Interviewer: The target is a ryanodine receptor Ryr domain-containing protein, possibly just one domain of it: MNDVAAIAKICHEVNRAYCLSLGDESQPKWEDAPQWQRDSAINGVEFHLNNETTPEQSHENWMKDKVADGWVYGEVKDPEKKTHPCMVPYAQLPLEQRTKDYLFKAVVDSYK

The starting binder is a nanobody: EVKLVESGGGLVQPGGSLRLSCAASGRISNLVIMGWYRQTPGKQRDLVAGISKDGSTDYGDSVKGRFTISRDNTKNTVYLQMNSLKPEDTAVYYCAAIPAYAPLDDDFDYWGQGTQVTVSS

Structure prediction before any mutation:
């Protein structure tokens, strides 16, 4: 039986493993993640189960909202200055960021 | 522009109560997660409470049973009811939010200016 929370856990742990492969130990195990982080993953799974939005399209939606809120590119994320390193066209995002997006979507799509 | 405005902080005696409010304005329909963090000088911000769009809640261990987070989606406002306050609850309390479509592994984008809570005799 596949439920959204189970798929979200898989997505989270796949991402954590990828981060570890890059030397990034910042992601907690699913069981140790705060509920808001788990709920964010669940929301993403529900979204991809019900939509055929590509990672590029999702990024453009996010950027459109950020531009409207006055955010600009900055090397460091700073909510006070409204800078974000991902405020670039999707093709210009670092490979590791694009990889995370495609891994998430690939896991969800395998259940379709 | 999304803005988060906190209110309700102040000075209170131990054992007292305060209710914090965080009003969101601007393009707010896509705020998936909202929450409260607190910070004492020289330390990292600590999670106090979080609430998802569907009402799921989470609490820091030190506040479980004493604090309650709630969300009024019609007013785009999040509340933190703080009961049985202790001197160690003294901090600046920040409201924060995560929008939809955020990059994977991204954390809170939107932050308020903070409201001081002081618990002392």
């Amino acid at each position: 039986m596949n439920d959204v929370a189970a798929i979200a856990k898989i997505c989270h742990e796949v991402n954590r493993a990828y981060c570890l492969s890059l030397g990034d130990e910042s992601q907690p195990k699913w069981e140790d993640a705060p509920q808001w982080q788990r709920d964010s993953a669940i929301n993403g799974v529900e979204f991809h189960l019900n939509n055929e939005t590509t990672p590029e399209q999702s990024h453009e939606n996010w950027m459109k909202d950020k531009v409207a809120d006055g955010w600009v590119y900055g090397e460091v994320k700073d909510p006070e200055k409204k800078t974000h390193p991902c405020m670039v066209p999707y093709a210009q995002l670092p490979l590791e960021q694009r990889t995370k997006d495609y891994l998430f979507k690939a896991v969800v799509d395998s259940y379709k | 522009e999304v803005k988060l405005v906190e209110s309700g902080g102040g000075l209170v005696q131990p054992g007292g109560s305060l209710r914090l409010s965080c009003a969101a304005s601007g393009r707010i329909s896509n705020l998936v997660i909202m929450g409260w963090y607190r910070q004492t000088p020289g330390k990292q911000r600590d999670l106090v409470a979080g609430i998802s769009k569907d009402g799921s809640t989470d609490y820091g261990d030190s506040v479980k049973g004493r604090f309650t987070i709630s969300r009024d989606n019609t007013k785009n406002t999040v509340y933190l009811q703080m009961n049985s306050l202790k001197p160690e609850d003294t901090a600046v309390y920040y409201c924060a939010a995560i929008p939809a479509y955020a990059p994977l592994d991204d954390d809170f984008d939107y932050w308020g200016q903070g409201t001081q809570v002081t618990v002392s005799s």

Where does it sit?

Designer: On helices and loops bearing the target's aromatic W36, F47 and W62, basic K66, K77 and K100, and acidic D39, D65 and D69. Numbering is sequential along each chain, with no antibody scheme. All structures and effects on binding here are computed, not measured.

Interviewer: Each variant builds on the best design so far. What does P103Y/D105W do?

Designer: In CDR3, the third binding loop, P103 rests against target W62 and C86, while D105 hydrogen-bonds to target N15 and forms a salt bridge with K100. The variant is predicted to bind worse, with no reliable placement. Added bulk and lost charge could both matter.

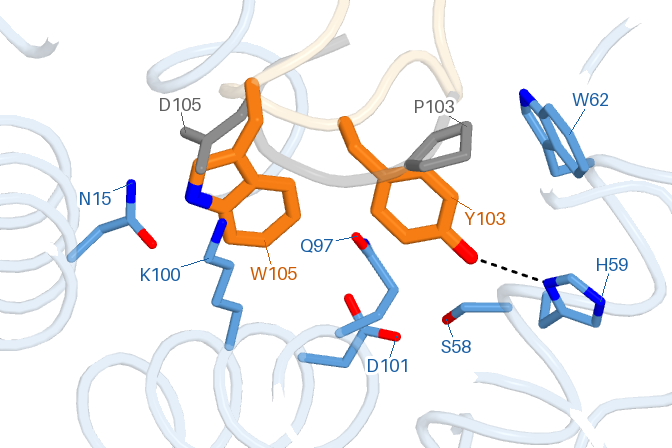
P103Y/D105W near target N15, W62 and K100, with old side chains gray, new ones orange and target residues blue. These views use one predicted model apiece and draw its polar contacts as dashes; only those that persist from model to model count as bonds in the text.

Interviewer: And D109N/Y110T, further along CDR3?

Designer: D109 pairs with target K66 and K77, Y110 hydrogen-bonds to target K66 and D69, and both touch its W71. The calculation strongly disfavors the change and settles on no clear arrangement. Asparagine cannot form salt bridges, and threonine probably lacks tyrosine's reach.

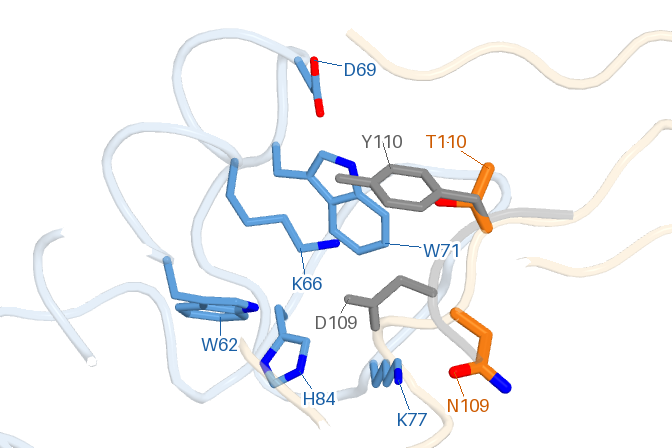
D109N/Y110T overlaid on the earlier design's pose, near target K66, D69 and K77.

Interviewer: What about I28V/I98L?

Designer: I28 in CDR1 has no consistent partner, and I98 in CDR3 lies against target W36. This is expected to be a weaker binder. Its placement is uncertain, so contacts cannot explain why.

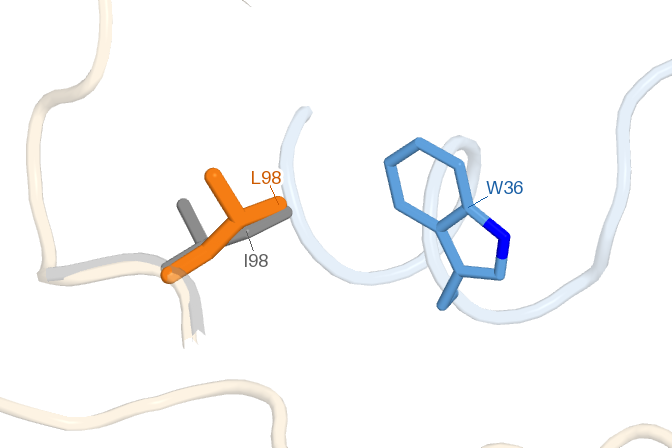
I98L overlaid on the earlier design's pose, beside target W36.

Interviewer: How does R27N/T57P/I98V/Y110F fare?

Designer: R27 in CDR1 pairs with target D65, and T57 in CDR2 grazes target Q35. I98 meets target W36, and Y110 bonds to target K66 and D69. The set is predicted to weaken binding, leaving the geometry unresolved. Losing arginine's charge and tyrosine's hydroxyl may contribute.

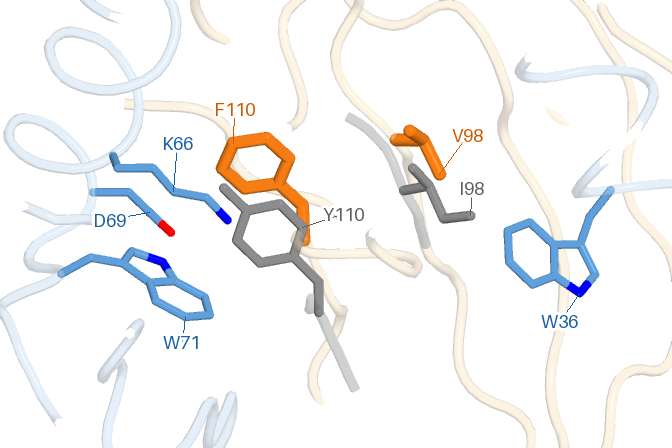
I98V/Y110F near target W36, K66 and D69.

Interviewer: And R27Q/S52R/L104I/D105I?

Designer: R27 and D105 make their salt bridges, S52 in CDR2 hydrogen-bonds to target D39, and L104 nestles against target N15, K100 and F104. The variant is predicted to bind far worse. No dependable structure emerges, perhaps because two charge pairs go at once.

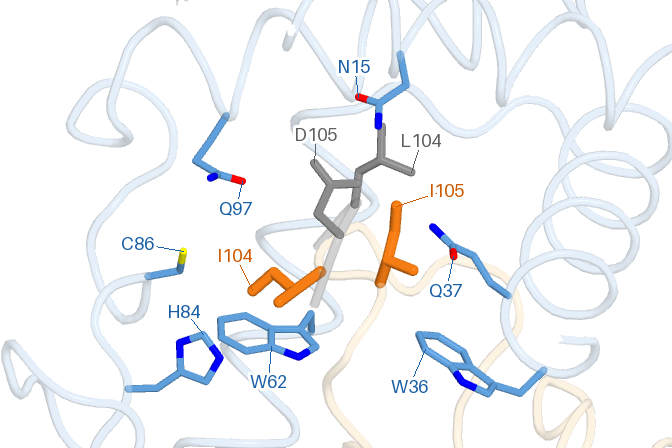
L104I/D105I with target N15, W62 and Q97.

Interviewer: What happens with Y101F/A102E/D107P/Y110V?

Designer: Y101 contacts target F47, S58, N61 and W62, which A102 also brushes. D107 holds target K77 through both charge and backbone, and Y110 bonds to target K66 and D69. These mutations are predicted to destabilize the complex greatly. The new contacts are uncertain, but proline removes a charge and may distort CDR3.

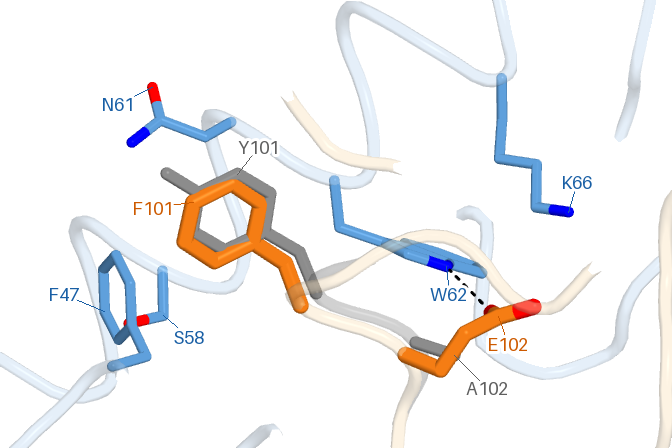
Y101F/A102E near target F47, S58 and W62.

Interviewer: And Y101N/L104I?

Designer: Y101 lies along the target's F47 and W62 patch, and L104 against its N15, K100 and F104. The pair is predicted to bind better and is carried forward. N101 touches target S58 and W62, while I104 contacts target K100, D101 and F104 and makes a backbone hydrogen bond to Q97. Binder R27 also gains a salt bridge to target D69. The loop may seat more comfortably, though neither mutation can be credited alone.

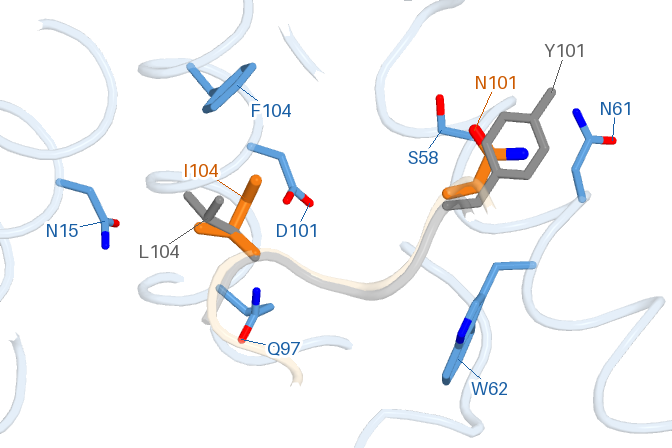
Y101N/L104I near target S58, W62, Q97 and F104.

Interviewer: From there, what does V32T/S52A/N101M/D105N do?

Designer: V32 in CDR1 grazes target N43, and S52 now has no regular partner. N101 meets target S58 and W62, and D105 engages target N15, Q27 and K100. The calculation disfavors this variant. M101 touches target F47 and S58, and N105 keeps the N15 hydrogen bond but loses the K100 salt bridge, suggesting that the charge matters.

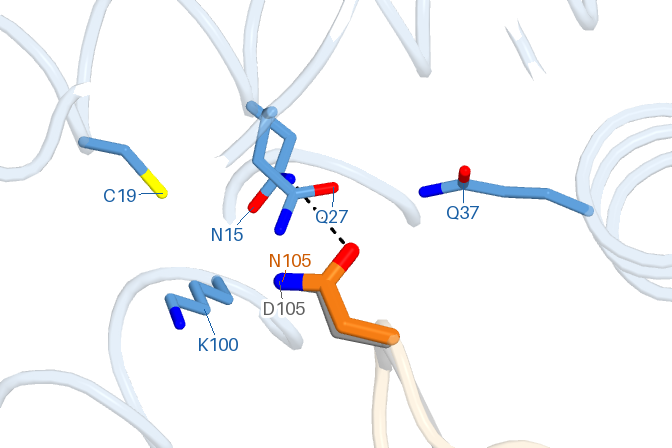
D105N near target N15, Q27 and K100.

Interviewer: What about D54L/F108V?

Designer: D54 in CDR2 sits near the like-charged target E46, and F108 in CDR3 leans on target W36. Binding is predicted to weaken. L54 skims E46, while V108 leaves W36 and just brushes target K77 and P79. Lost aromatic packing probably outweighs any relief from repulsion.

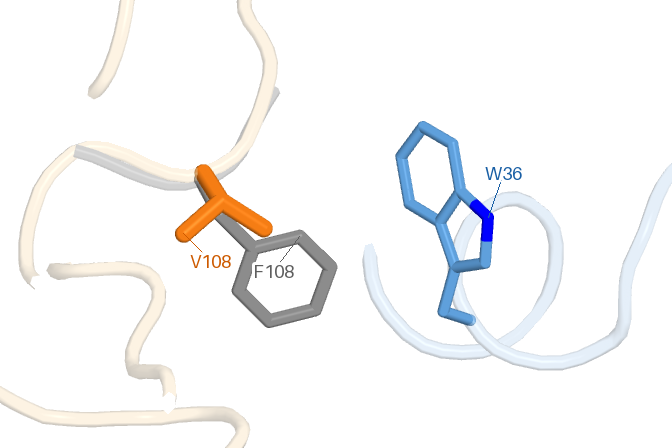
F108V beside target W36.

Interviewer: And R27T/S52T/N101F/D107M?

Designer: R27 bridges target D65 and D69, S52 has no stable contact, N101 touches target S58 and W62, and D107 engages target K77 and W36. This is expected to be a much weaker binder, with no trustworthy placement. Removing salt bridges from two loops is a plausible cause.

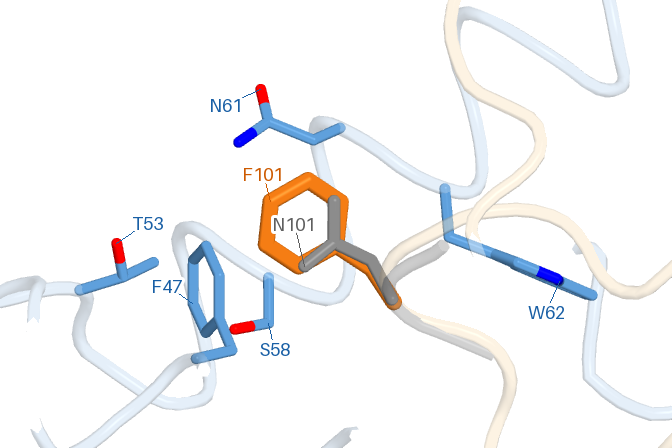
N101F near target F47, S58 and W62.

Interviewer: How about S56N/A100L?

Designer: S56 in CDR2 lacks a consistent partner, and A100 in CDR3 only grazes target W62. The calculation favors the pair, so both stay. N56 lightly touches target D39, and L100 reaches target F47. The longer side chains may fill unused space.

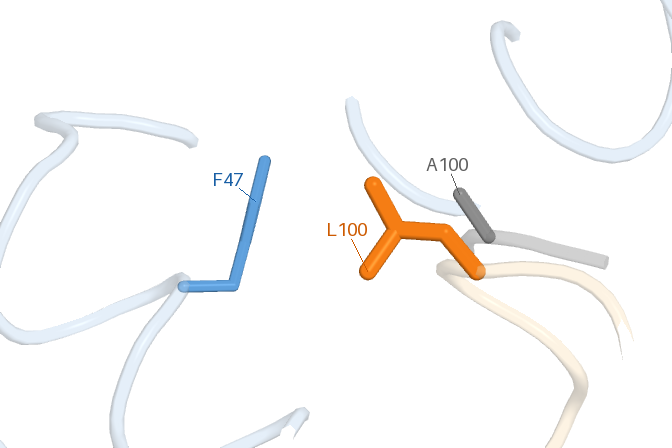
A100L beside target F47.

Interviewer: What does N30R/T57L do?

Designer: N30 in CDR1 brushes target D65, while T57 now makes no lasting contact. The change is predicted to strengthen binding and joins the best design so far. R30 forms a salt bridge with D65, and L57 skims target Q35. Another positive charge plausibly suits this acidic patch, although its effect is not isolated.

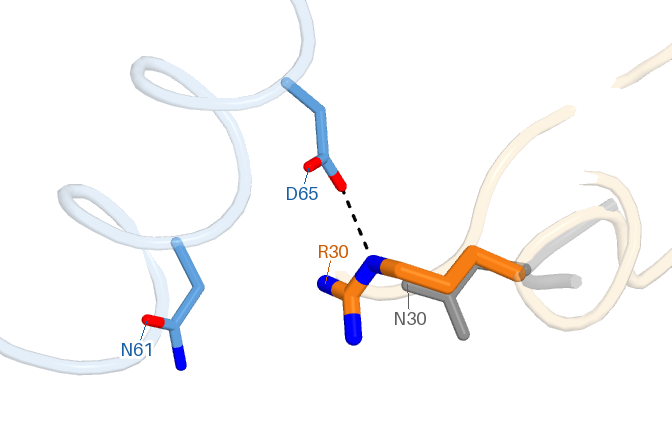
N30R near target N61 and D65.

Interviewer: And R27K/P103N?

Designer: R27 pairs with target D65 and D69 and bonds to the D65 backbone. P103 rests on target W62 and C86. The variant is predicted to bind far worse. K27 holds no steady contact, N103 merely grazes target Q97, K100 and D101, and binder I104 loses its bond to Q97. Lysine may lack arginine's hydrogen-bonding geometry, and proline may help shape CDR3.

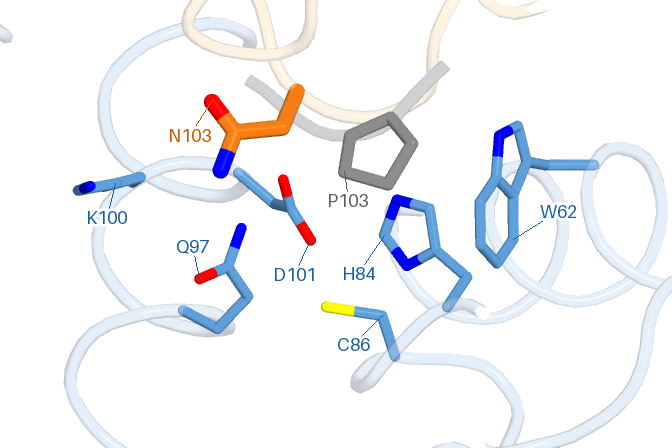
P103N near target W62, C86 and Q97.

Interviewer: What about D105A/D106Y?

Designer: D105 engages target N15, Q27 and K100, while D106 pairs with target K77 and hydrogen-bonds to H84. Together the mutations are predicted to destabilize the complex severely. No convincing arrangement remains, probably because two lysines each lose an acidic partner.

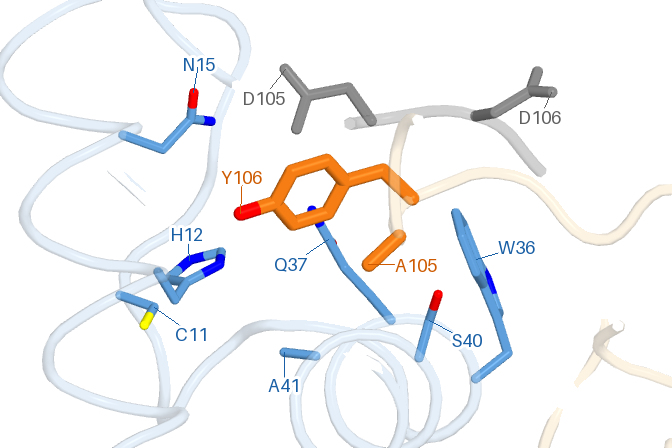
D105A/D106Y with target N15, W36 and Q37.

Interviewer: How does N56L/F108R fare?

Designer: N56 now hydrogen-bonds to target D39, and F108 lies against target W36. The calculation heavily disfavors the variant and cannot place it reliably. Leucine cannot make that side-chain bond, and arginine may be unwelcome near the target's lysines.

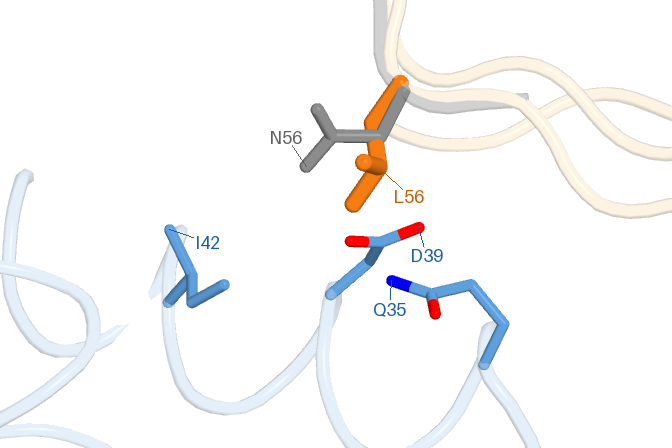
N56L overlaid on the earlier design's pose, near target Q35, D39 and I42.

Interviewer: And R30H/Y110I?

Designer: R30 pairs with target D65, and Y110 hydrogen-bonds to target D69. Binding is predicted to weaken sharply. H30 has no regular partner, I110 only brushes target K66, and binder V2 and R27 lose their bonds to D69. The network around this acidic patch seems to loosen as a whole.

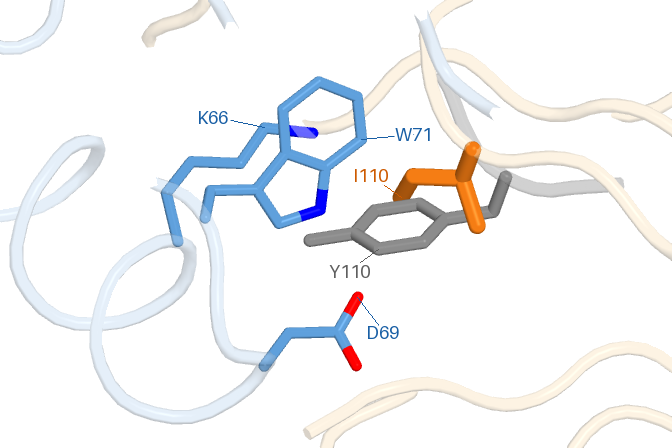
Y110I near target K66, D69 and W71.

Interviewer: What happens with V32L/I33V/M34V/I98L?

Designer: V32 touches target N43, I33 meets target W36, D39 and S40, M34 has no steady partner, and I98 contacts W36. The set is predicted to stabilize the complex and is kept. L32 spans target D39, S40 and N43, V33 and L98 retain W36, and binder D58 gains hydrogen bonds to the target backbone. I98L also appears in a disfavored pair above, so its value may depend on its neighbors.

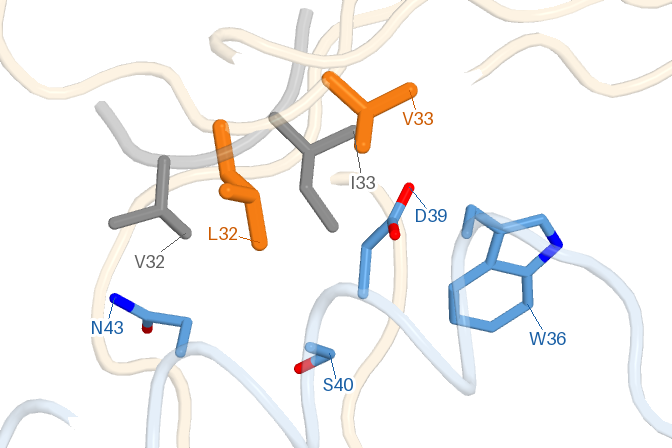
V32L/I33V near target W36, D39, S40 and N43.

Interviewer: And D105L/D109I?

Designer: D105 engages target N15 and K100, and D109 bridges target K66 and K77 beside W71. This is expected to be a far weaker binder, with an uncertain structure. Hydrophobic replacements probably leave those lysines poorly compensated.

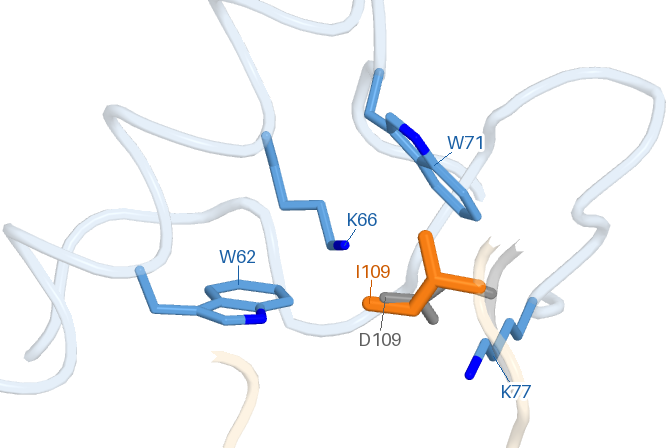
D109I overlaid on the earlier design's pose, near target K66, W71 and K77.

Interviewer: What about D58S/A102S?

Designer: D58 in CDR2 touches target P34 and bonds to the backbone of Q35 and W36, while A102 has no consistent contact. The variant is predicted to bind about as well and is not adopted. S58 still touches Q35, and S102 grazes target W62. The lost hydrogen bonds may add little overall.

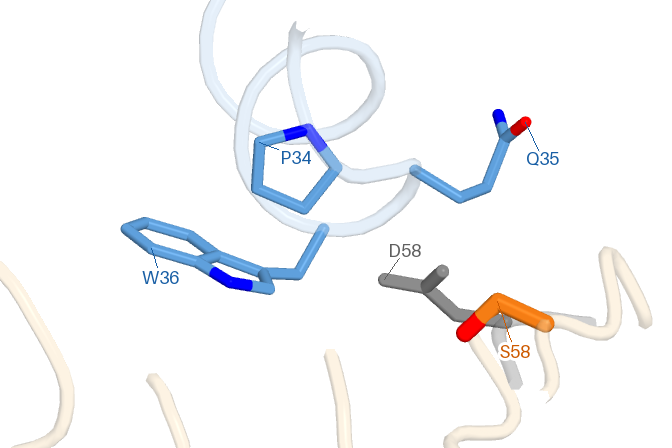
D58S near target P34, Q35 and W36.

Interviewer: Which design comes out best overall?

Designer: The one carrying N30R/V32L/I33V/M34V/S56N/T57L/I98L/A100L/Y101N/L104I, which is predicted to bind far better than the start: EVKLVESGGGLVQPGGSLRLSCAASGRISRLLVVGWYRQTPGKQRDLVAGISKDGNLDYGDSVKGRFTISRDNTKNTVYLQMNSLKPEDTAVYYCAALPLNAPIDDDFDYWGQGTQVTVSS

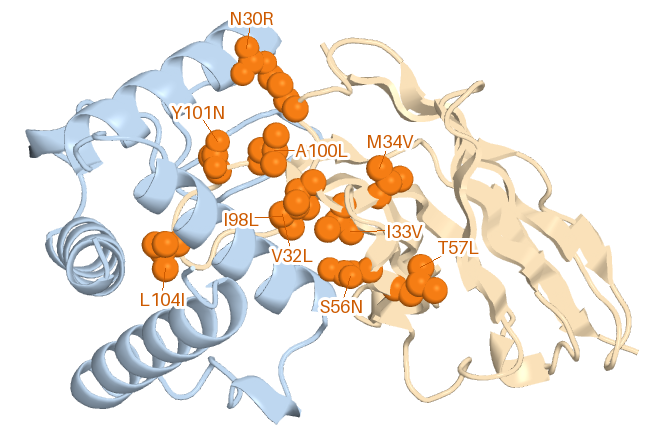
The final complex, with the target pale blue, the binder pale orange and side chains that differ from the start as orange spheres.

Interviewer: So what does this target want from a binder?

Designer: The predictions favor an acidic CDR3, with D105 facing target K100, D106 and D107 facing target K77, and D109 between target K66 and K77. The target's D65 and D69 suit arginines at binder positions 27 and 30 and a hydrogen-bonding tyrosine at 110. Around target W36, they favor hydrophobic binder residues: V33, L47, L98 and the aromatic F108. Binder P103 fits against target W62, and I104 against target F104.

The predicted gains come from adjusting packing and adding polar partners around that core, as with binder L32, N56 and N101. Because mutations always come in groups, each position's role remains an inference. Still, the calculation argues against neutralizing those CDR3 aspartates, replacing either arginine, even with lysine at 27, or giving up P103, F108 or Y110.